# Side-chain mutants of a minibinder against a 4VR domain protein

The binder covers a patch of a 4-vinyl reductase (4VR) domain-containing protein where helix and strand lie side by side, mixing nonpolar side chains with polar and charged ones. All structures and changes in binding described here are predicted, not measured.

Target sequence: MARKYGFSWDLLGDINAGRPNLGPMVSTEVYRLMQYCFRDVLEVNFGTEKCDQLFFEAGLLAGRQFYQNVIKEAANFNDFIKRLQEILVEKKIGILRVESADPDKGKFILSVFEDLDCSGLPELDFVLCVYDEGFIAGLFEGFSGKRFNVREIDCWCTGDRTCRFSVEMIP

Starting binder sequence: NEALKQEIRDLIEELENLPEPENPGIRAMIKDWIEYLELLLSIVKKSPESADFVANQAAYFKKIIAQYQ

Predicted structure:
Amino acid sequence: MARKYGFSWDLLGDINAGRPNLGPMVSTEVYRLMQYCFRDVLEVNFGTEKCDQLFFEAGLLAGRQFYQNVIKEAANFNDFIKRLQEILVEKKIGILRVESADPDKGKFILSVFEDLDCSGLPELDFVLCVYDEGFIAGLFEGFSGKRFNVREIDCWCTGDRTCRFSVEMIP
Amino acid sequence: NEALKQEIRDLIEELENLPEPENPGIRAMIKDWIEYLELLLSIVKKSPESADFVANQAAYFKKIIAQYQ
């Protein structure tokens, strides 16, 4: 099937040339408006399950690309986390913490305070951060070469003050 | 690792001595940061081999705290 919109990092363009006065940053509301309205349209057209699958896949693509182009060649897990933490704050995405790590079993618990996607949202009866799940999975895959199952286990939408993720390597 | 533990305790004390913020979100954030710093102390006490990781986390949080002050 021919593809019109195959992603490559170059498609992000030269932001400095294009936005010399306004700069590279955008408000949280505009970011969320785009993501949330797109999610609504996908759910209306394809149903909740397919919508979530597509959002996870979009996050996975983004996480892989972000590792390759922004994080790059981390020497070890500590270096990976250090670089990731610094860049996430620099780009205003969130404040990442490692709450537990079992590298031998490939199991980790991460939390993201001030998460761009979900912090400050009203309480809902479901988790909303499927894109973040994919993004984290893509980052860990980029670093390790292994696949990961990532699932949000606490969220602002469930009444918590942080977004918390279980990260498990797929054998 | 006694210097690292003392650095983390100093960070906790710094946060505990802040005037109580009016913004309830900031109050919750500071409480959460204290809890995480206490988790870091527990990790380095139980697993001294984690000292490099814990040191990186402490340095990271020191920067975060400085940005909000």

The binder has 69 residues, so any higher residue number belongs to the target. Its second helix faces the target's strands around Arg97 and Phe113, and its third runs along the target's helix from Asn78 to Val89. Each mutant is made from, and compared with, the best design so far, called the baseline.

## Methionine in place of Gln67

Gln67, near the end of the binder's third helix, only grazes target Val89. As a result of the mutation to methionine, predicted affinity increases, and Met67 joins the baseline.

Met67 packs against Val89, and binder Ile64 gains contact with target Ile95, while binder Ala28, Met29 and Leu39 lose their contacts with target Arg161, Phe113 and Glu99, respectively. A flexible, nonpolar side chain probably suits the valine better than an amide does.

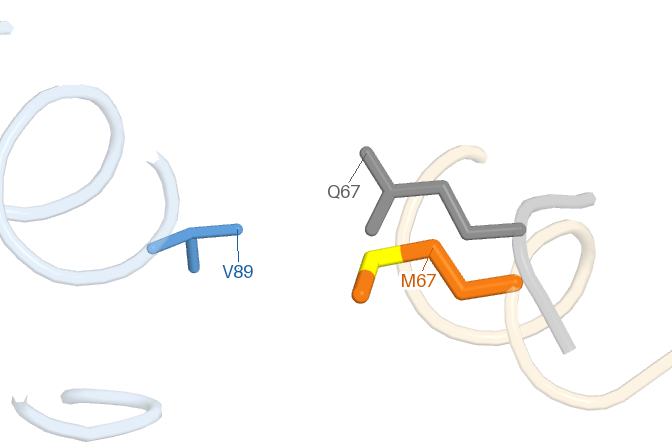
Methionine in place of Gln67 beside target Val89, with the old side chain gray, the new one orange and target residues blue. The close-ups each come from a single predicted structure, whose polar contacts are dashed; the text goes by what most predictions agree on, which may be fewer bonds.

## Phenylalanine in place of Met67

Met67 rests against target Val89. The binder with phenylalanine here is a weaker predicted hit than the baseline. The ring finds no lasting contact, although binder Tyr68 gains a hydrogen bond to target Glu114. A rigid ring may be unable to bend toward the valine as methionine can.

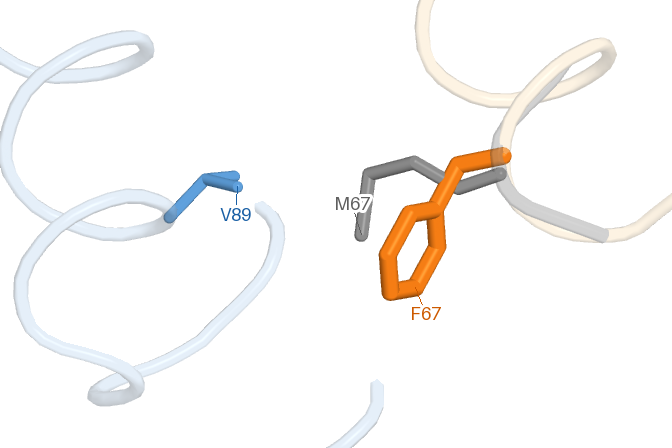
Phenylalanine in place of Met67, with target Val89.

## Tyrosine in place of Met67

Tyrosine replaces the same methionine, whose partner is target Val89. Predicted binding suffers badly. The mutant cannot be placed with confidence, so contacts offer no explanation, though both aromatic results suggest that a ring fits poorly here.

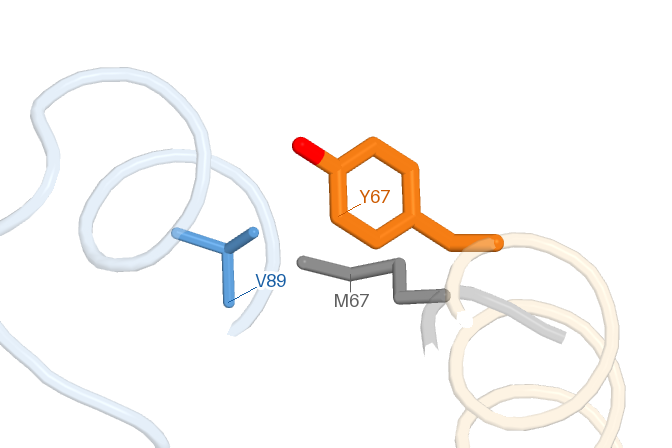
Tyrosine in place of Met67, with target Val89.

## Glutamate in place of Tyr36

Tyr36, on the second helix, lies against target Arg97 and hydrogen-bonds to the backbone of Val98. With glutamate, the predicted interface is worse than the baseline's. Glu36 merely brushes Val98, while binder Met29 regains target Phe113. No salt bridge to Arg97 appears, and the likely cost is the loss of both the ring and its hydrogen-bonding hydroxyl.

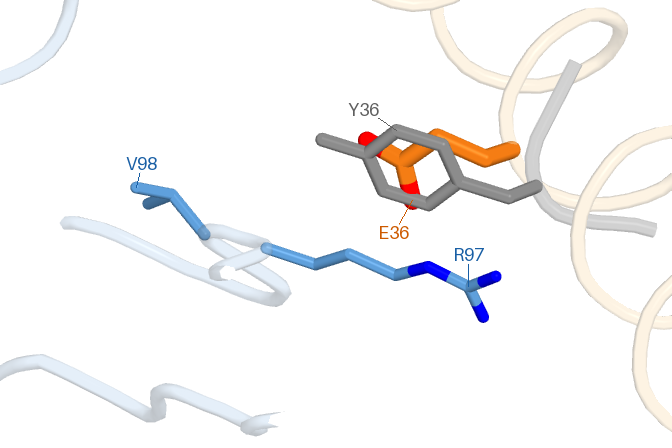
Glutamate in place of Tyr36, with target Arg97 and Val98.

## Methionine in place of Phe53

Phe53, on the third helix, spans Asn78 in the target's helix and Val98 in its strand. Methionine here is a predicted setback. It keeps only Asn78, and new contacts from binder Leu39 to target Glu99 and binder Gln57 to Val98 do not compensate. The broad ring seems better able to cover both partners.

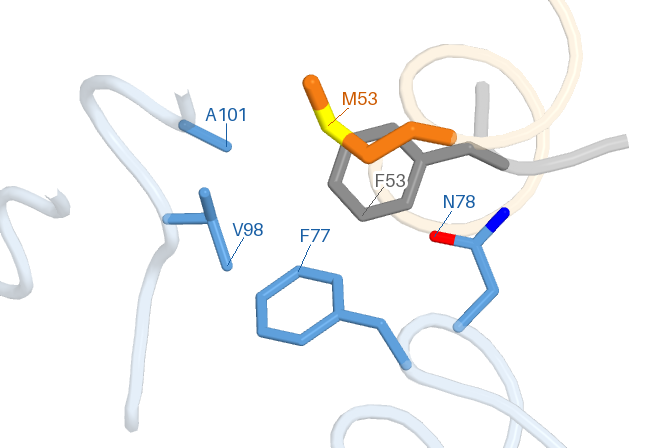
Methionine in place of Phe53, with target Phe77, Asn78, Val98 and Ala101.

## Lysine in place of Phe61

Phe61, on the third helix, leans on target Arg97. With lysine there, predicted affinity decreases sharply. No reliable arrangement emerges, but a positive charge brought close to the arginine is a plausible cause.

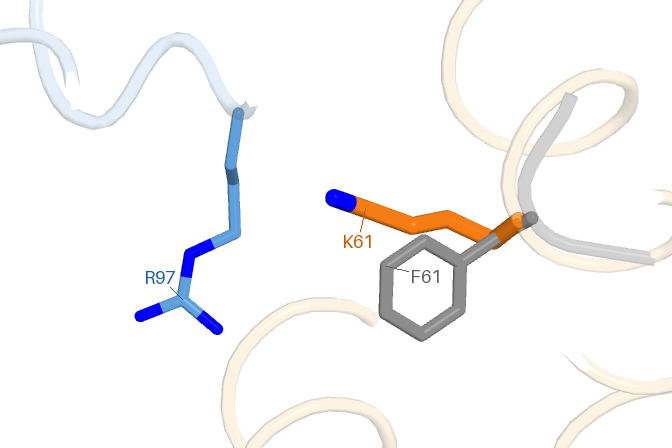
Lysine in place of Phe61, with target Arg97.

## Serine in place of Asn56

Asn56, on the third helix, lightly touches target Asn78 and Lys82. The binder with serine is expected to be a weaker hit than the baseline. Ser56 keeps only the faint contact with Lys82, while binder Ala28, Met29 and Leu39 recover their starting contacts. Losing Asn78 may matter, but so light a touch is thin evidence.

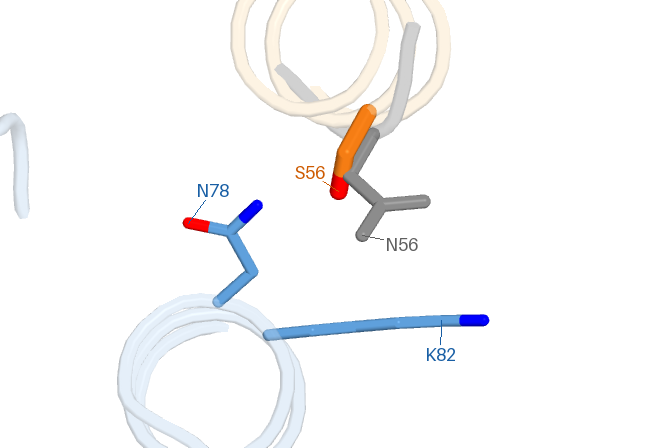
Serine in place of Asn56, with target Asn78 and Lys82.

## Leucine in place of Phe53

Phe53 sits against target Asn78 and Val98. When leucine takes over, modelled binding suffers. Leu53 holds Asn78 but not Val98, and binder Leu39 picks up target Glu99. As with methionine, being nonpolar appears insufficient without the ring's reach and shape.

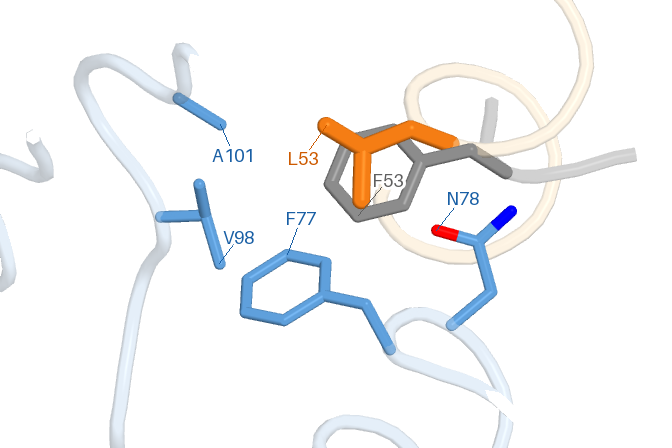
Leucine in place of Phe53, with target Phe77, Asn78, Val98 and Ala101.

## Arginine in place of Ile64

Ile64, on the third helix, packs against target Ile95. The computed interface with arginine is far worse than the baseline's. The mutant's placement is too uncertain to read contacts from. A long, charged side chain presumably disrupts what was a close meeting of two nonpolar residues.

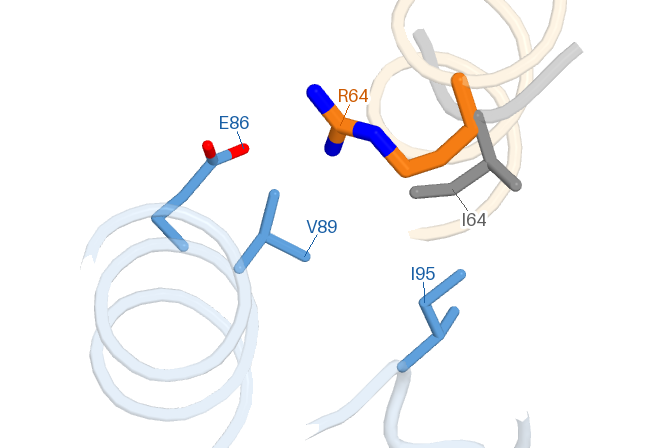
Arginine in place of Ile64, with target Glu86, Val89 and Ile95.

## Valine in place of Tyr60

Tyr60, on the third helix, covers target Gln85, Val89 and Ile95. Valine is predicted to be a major setback, and it yields no dependable bound structure. It is probably too short to span those partners, and its branching near the backbone is also less suited to a helix.

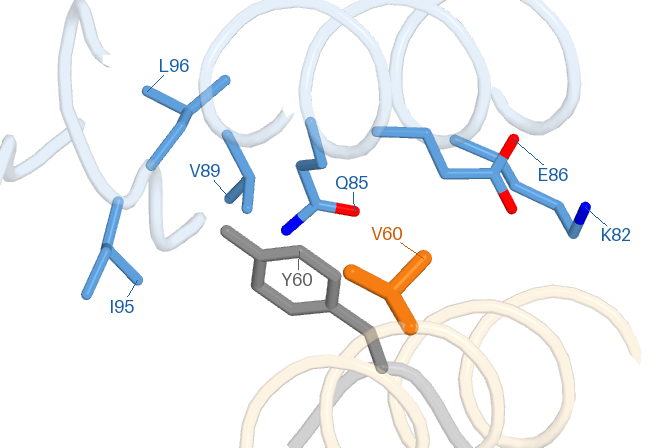
Valine in place of Tyr60, with target residues including Gln85, Val89 and Ile95.

## Aspartate in place of Asn56

Asn56 skims target Asn78 and Lys82. As a result of the change to aspartate, computed affinity decreases. Asp56 loses Asn78 and just reaches Lys82, without forming a salt bridge. Since the two side chains are nearly the same size, the position may prefer a neutral amide to an unpaired charge.

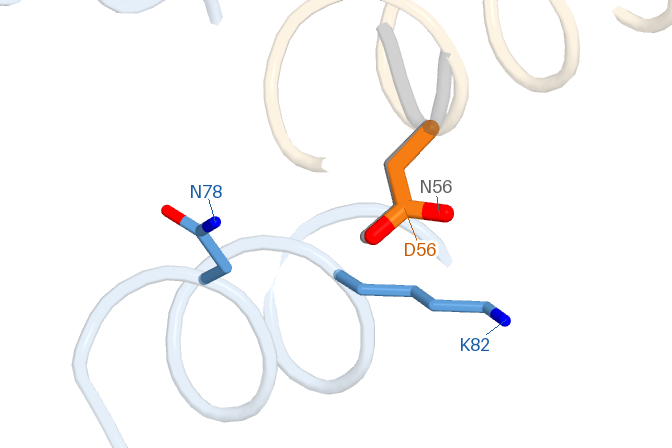
Aspartate in place of Asn56, with target Asn78 and Lys82.

## Tyrosine in place of Asp32

Asp32, on the second helix, forms a salt bridge with target Arg97 and lies against Phe113. The binder with tyrosine is a weaker predicted hit than the baseline. Its contacts cannot be assigned reliably, but a neutral ring cannot make the salt bridge, which may account for the decline.

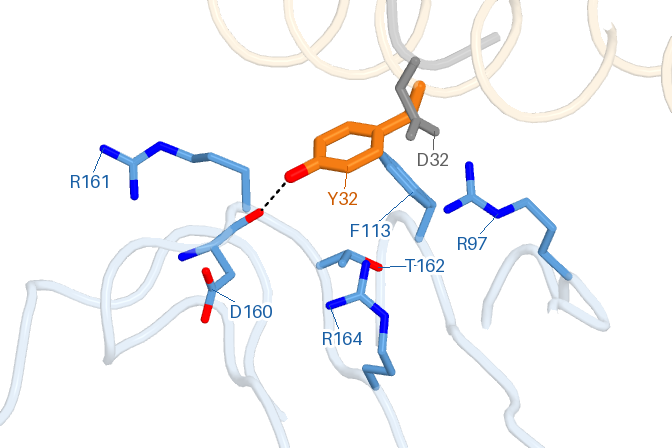
Tyrosine in place of Asp32, with target residues including Arg97, Phe113 and Arg161.

## Phenylalanine in place of Tyr60

Tyr60 contacts target Gln85, Val89 and Ile95, and phenylalanine differs from it only by the hydroxyl. Predicted binding improves, and Phe60 joins Met67 in the baseline.

The ring keeps the same partners, so the contacts alone do not explain the gain. One reading is that the hydroxyl gives up water on entering a largely nonpolar site and gets no hydrogen bond from the target in return.

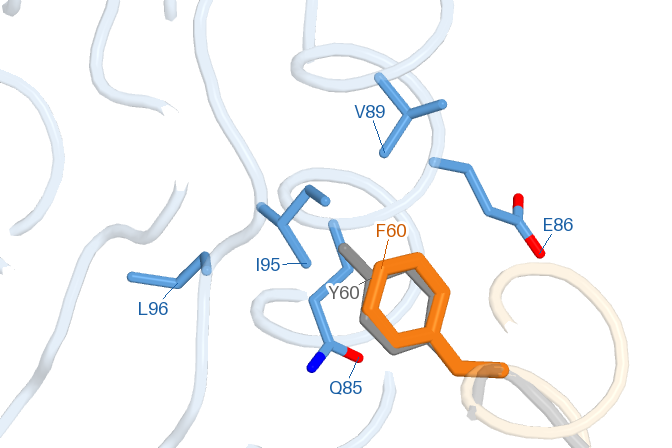
Phenylalanine in place of Tyr60, with target residues including Gln85, Val89 and Ile95.

## Leucine in place of Phe53, alongside Phe60

In this baseline, Phe53 still bridges target Asn78 and Val98. The modelled interface with leucine is worse. Leu53 again lets go of Val98, while binder Gln57 contacts that valine and binder Leu39 meets target Glu99. These contacts appear to be a poor substitute for the ring.

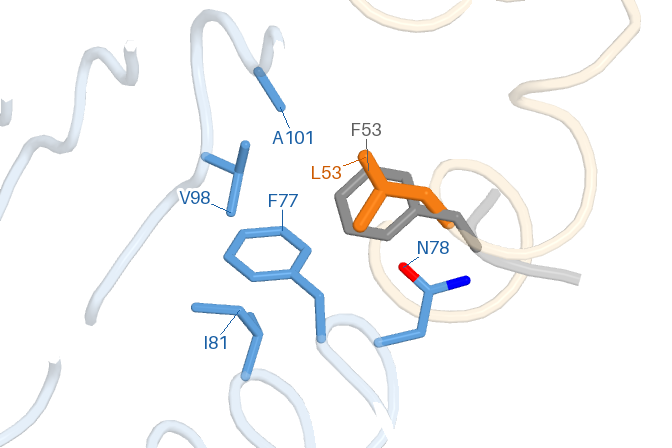
Leucine in place of Phe53, with target Phe77, Asn78, Ile81, Val98 and Ala101.

## Valine in place of Phe61

Phe61 lies against target Arg97. Valine here is a predicted improvement, and the baseline now carries Phe60, Val61 and Met67.

Val61 has no persistent contact with the target. Instead, binder Trp33 now packs against target Ile95 and Arg97, while binder Asp32 loses its contact with Phe113. The smaller side chain probably makes room for the tryptophan, without the charge that lysine brings near Arg97.

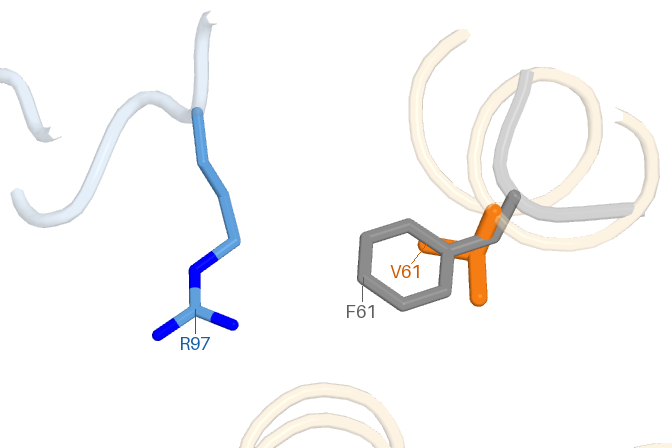
Valine in place of Phe61, with target Arg97.

## Leucine in place of Phe53, alongside Phe60 and Val61

Phe53 retains target Asn78 and Val98 as its partners. With leucine in this setting, predicted affinity decreases steeply. Leu53 touches only Asn78, although binder Tyr36 gains packing against Val98 and binder Asp32 regains target Phe113. The ring's lost contact with Val98 remains the likely cause, but it does not explain why the penalty is larger here.

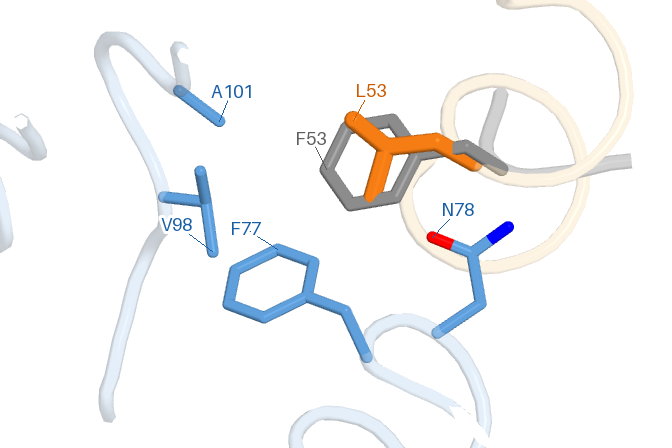
Leucine in place of Phe53, with target Phe77, Asn78, Val98 and Ala101.

## Valine in place of Met67

In the current baseline, Met67 makes only glancing contact with target Val89. The binder with valine is predicted to be a much weaker hit. Val67 has no stable partner, and the binder also loses the Asp32 salt bridge to target Arg97 and the Tyr36 hydrogen bond to Val98. Those losses lie on another helix, suggesting that the shorter, branched side chain changes how the whole binder sits.

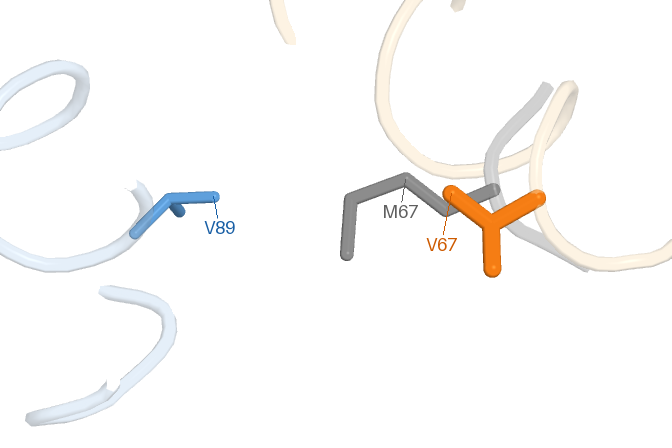
Valine in place of Met67, with target Val89.

## Alanine in place of Asn56

Asn56 is just within reach of target Asn78 and Lys82. With alanine, computed binding suffers heavily. Ala56 holds neither, and binder Asp32 trades its salt bridge with target Arg97 for a backbone hydrogen bond. Together with the serine and aspartate results, this suggests that the amide does more than its faint contacts reveal.

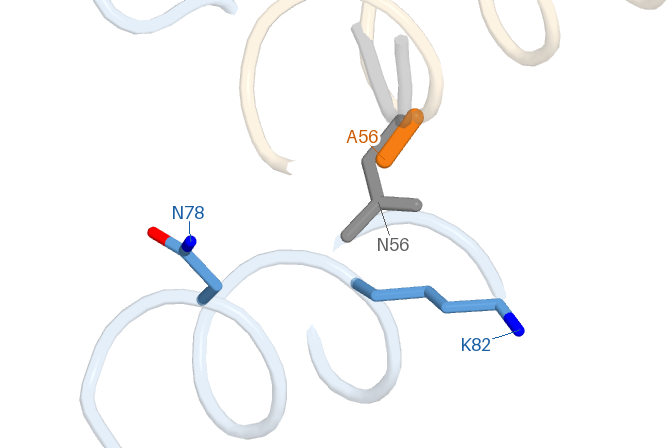
Alanine in place of Asn56, with target Asn78 and Lys82.

## Glutamine in place of Tyr36

Tyr36 packs against target Arg97 and hydrogen-bonds to the Val98 backbone. The predicted interface with glutamine is far worse than the baseline's. Gln36 keeps the packing but loses the hydrogen bond. Binder Trp33 also loses target Ile95, and binder Asp32 gains a backbone hydrogen bond with Arg97. Like glutamate, glutamine seems to lack the rigid reach that carries tyrosine's hydroxyl to the strand.

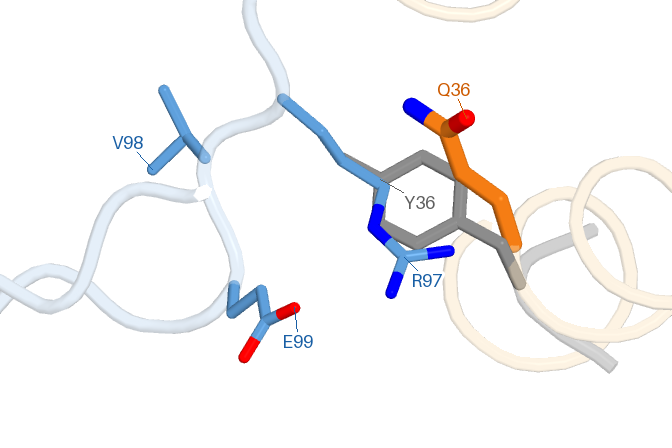
Glutamine in place of Tyr36, with target Arg97, Val98 and Glu99.

## The binder with Phe60, Val61 and Met67

The best design of the series has phenylalanine in place of Tyr60, valine in place of Phe61 and methionine in place of Gln67. Its predicted binding is far better than that of the start, and its interface is modelled with confidence.

Final binder sequence: NEALKQEIRDLIEELENLPEPENPGIRAMIKDWIEYLELLLSIVKKSPESADFVANQAAFVKKIIAMYQ

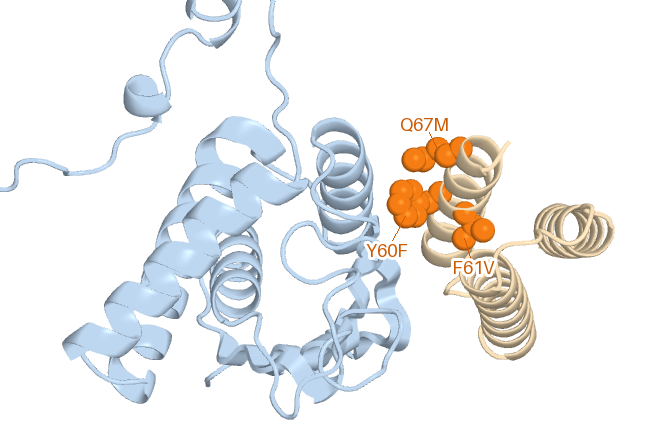
The whole final complex, with the target pale blue, the binder pale orange and side chains that differ from the start as orange spheres.

## What this target wants from a binder

On the binder's third helix, the predictions favor nonpolar side chains of the appropriate shape: Phe53 spanning target Asn78 and Val98, Phe60 over Gln85, Val89 and Ile95, Ile64 against Ile95, and a flexible Met67 near Val89. They also favor asparagine at position 56, despite its light contacts. Binder Gln57 hydrogen-bonds to target Gln85 and binder Lys63 pairs with Glu86, though no mutant tests either.

On the second helix, they favor an acidic Asp32 for target Arg97, and Tyr36 for its ring and its hydrogen bond to the Val98 backbone. A small, nonpolar residue at binder position 61 appears to let Trp33 settle on the strands, where it covers target Ile95, Arg97 and Phe113 in the final model.

The predictions disfavor positive charge at binder positions 61 and 64, nonaromatic replacements at 36, 53 and 60, tyrosine at 32, serine, aspartate or alanine at 56, and either a ring or a short, branched side chain at 67.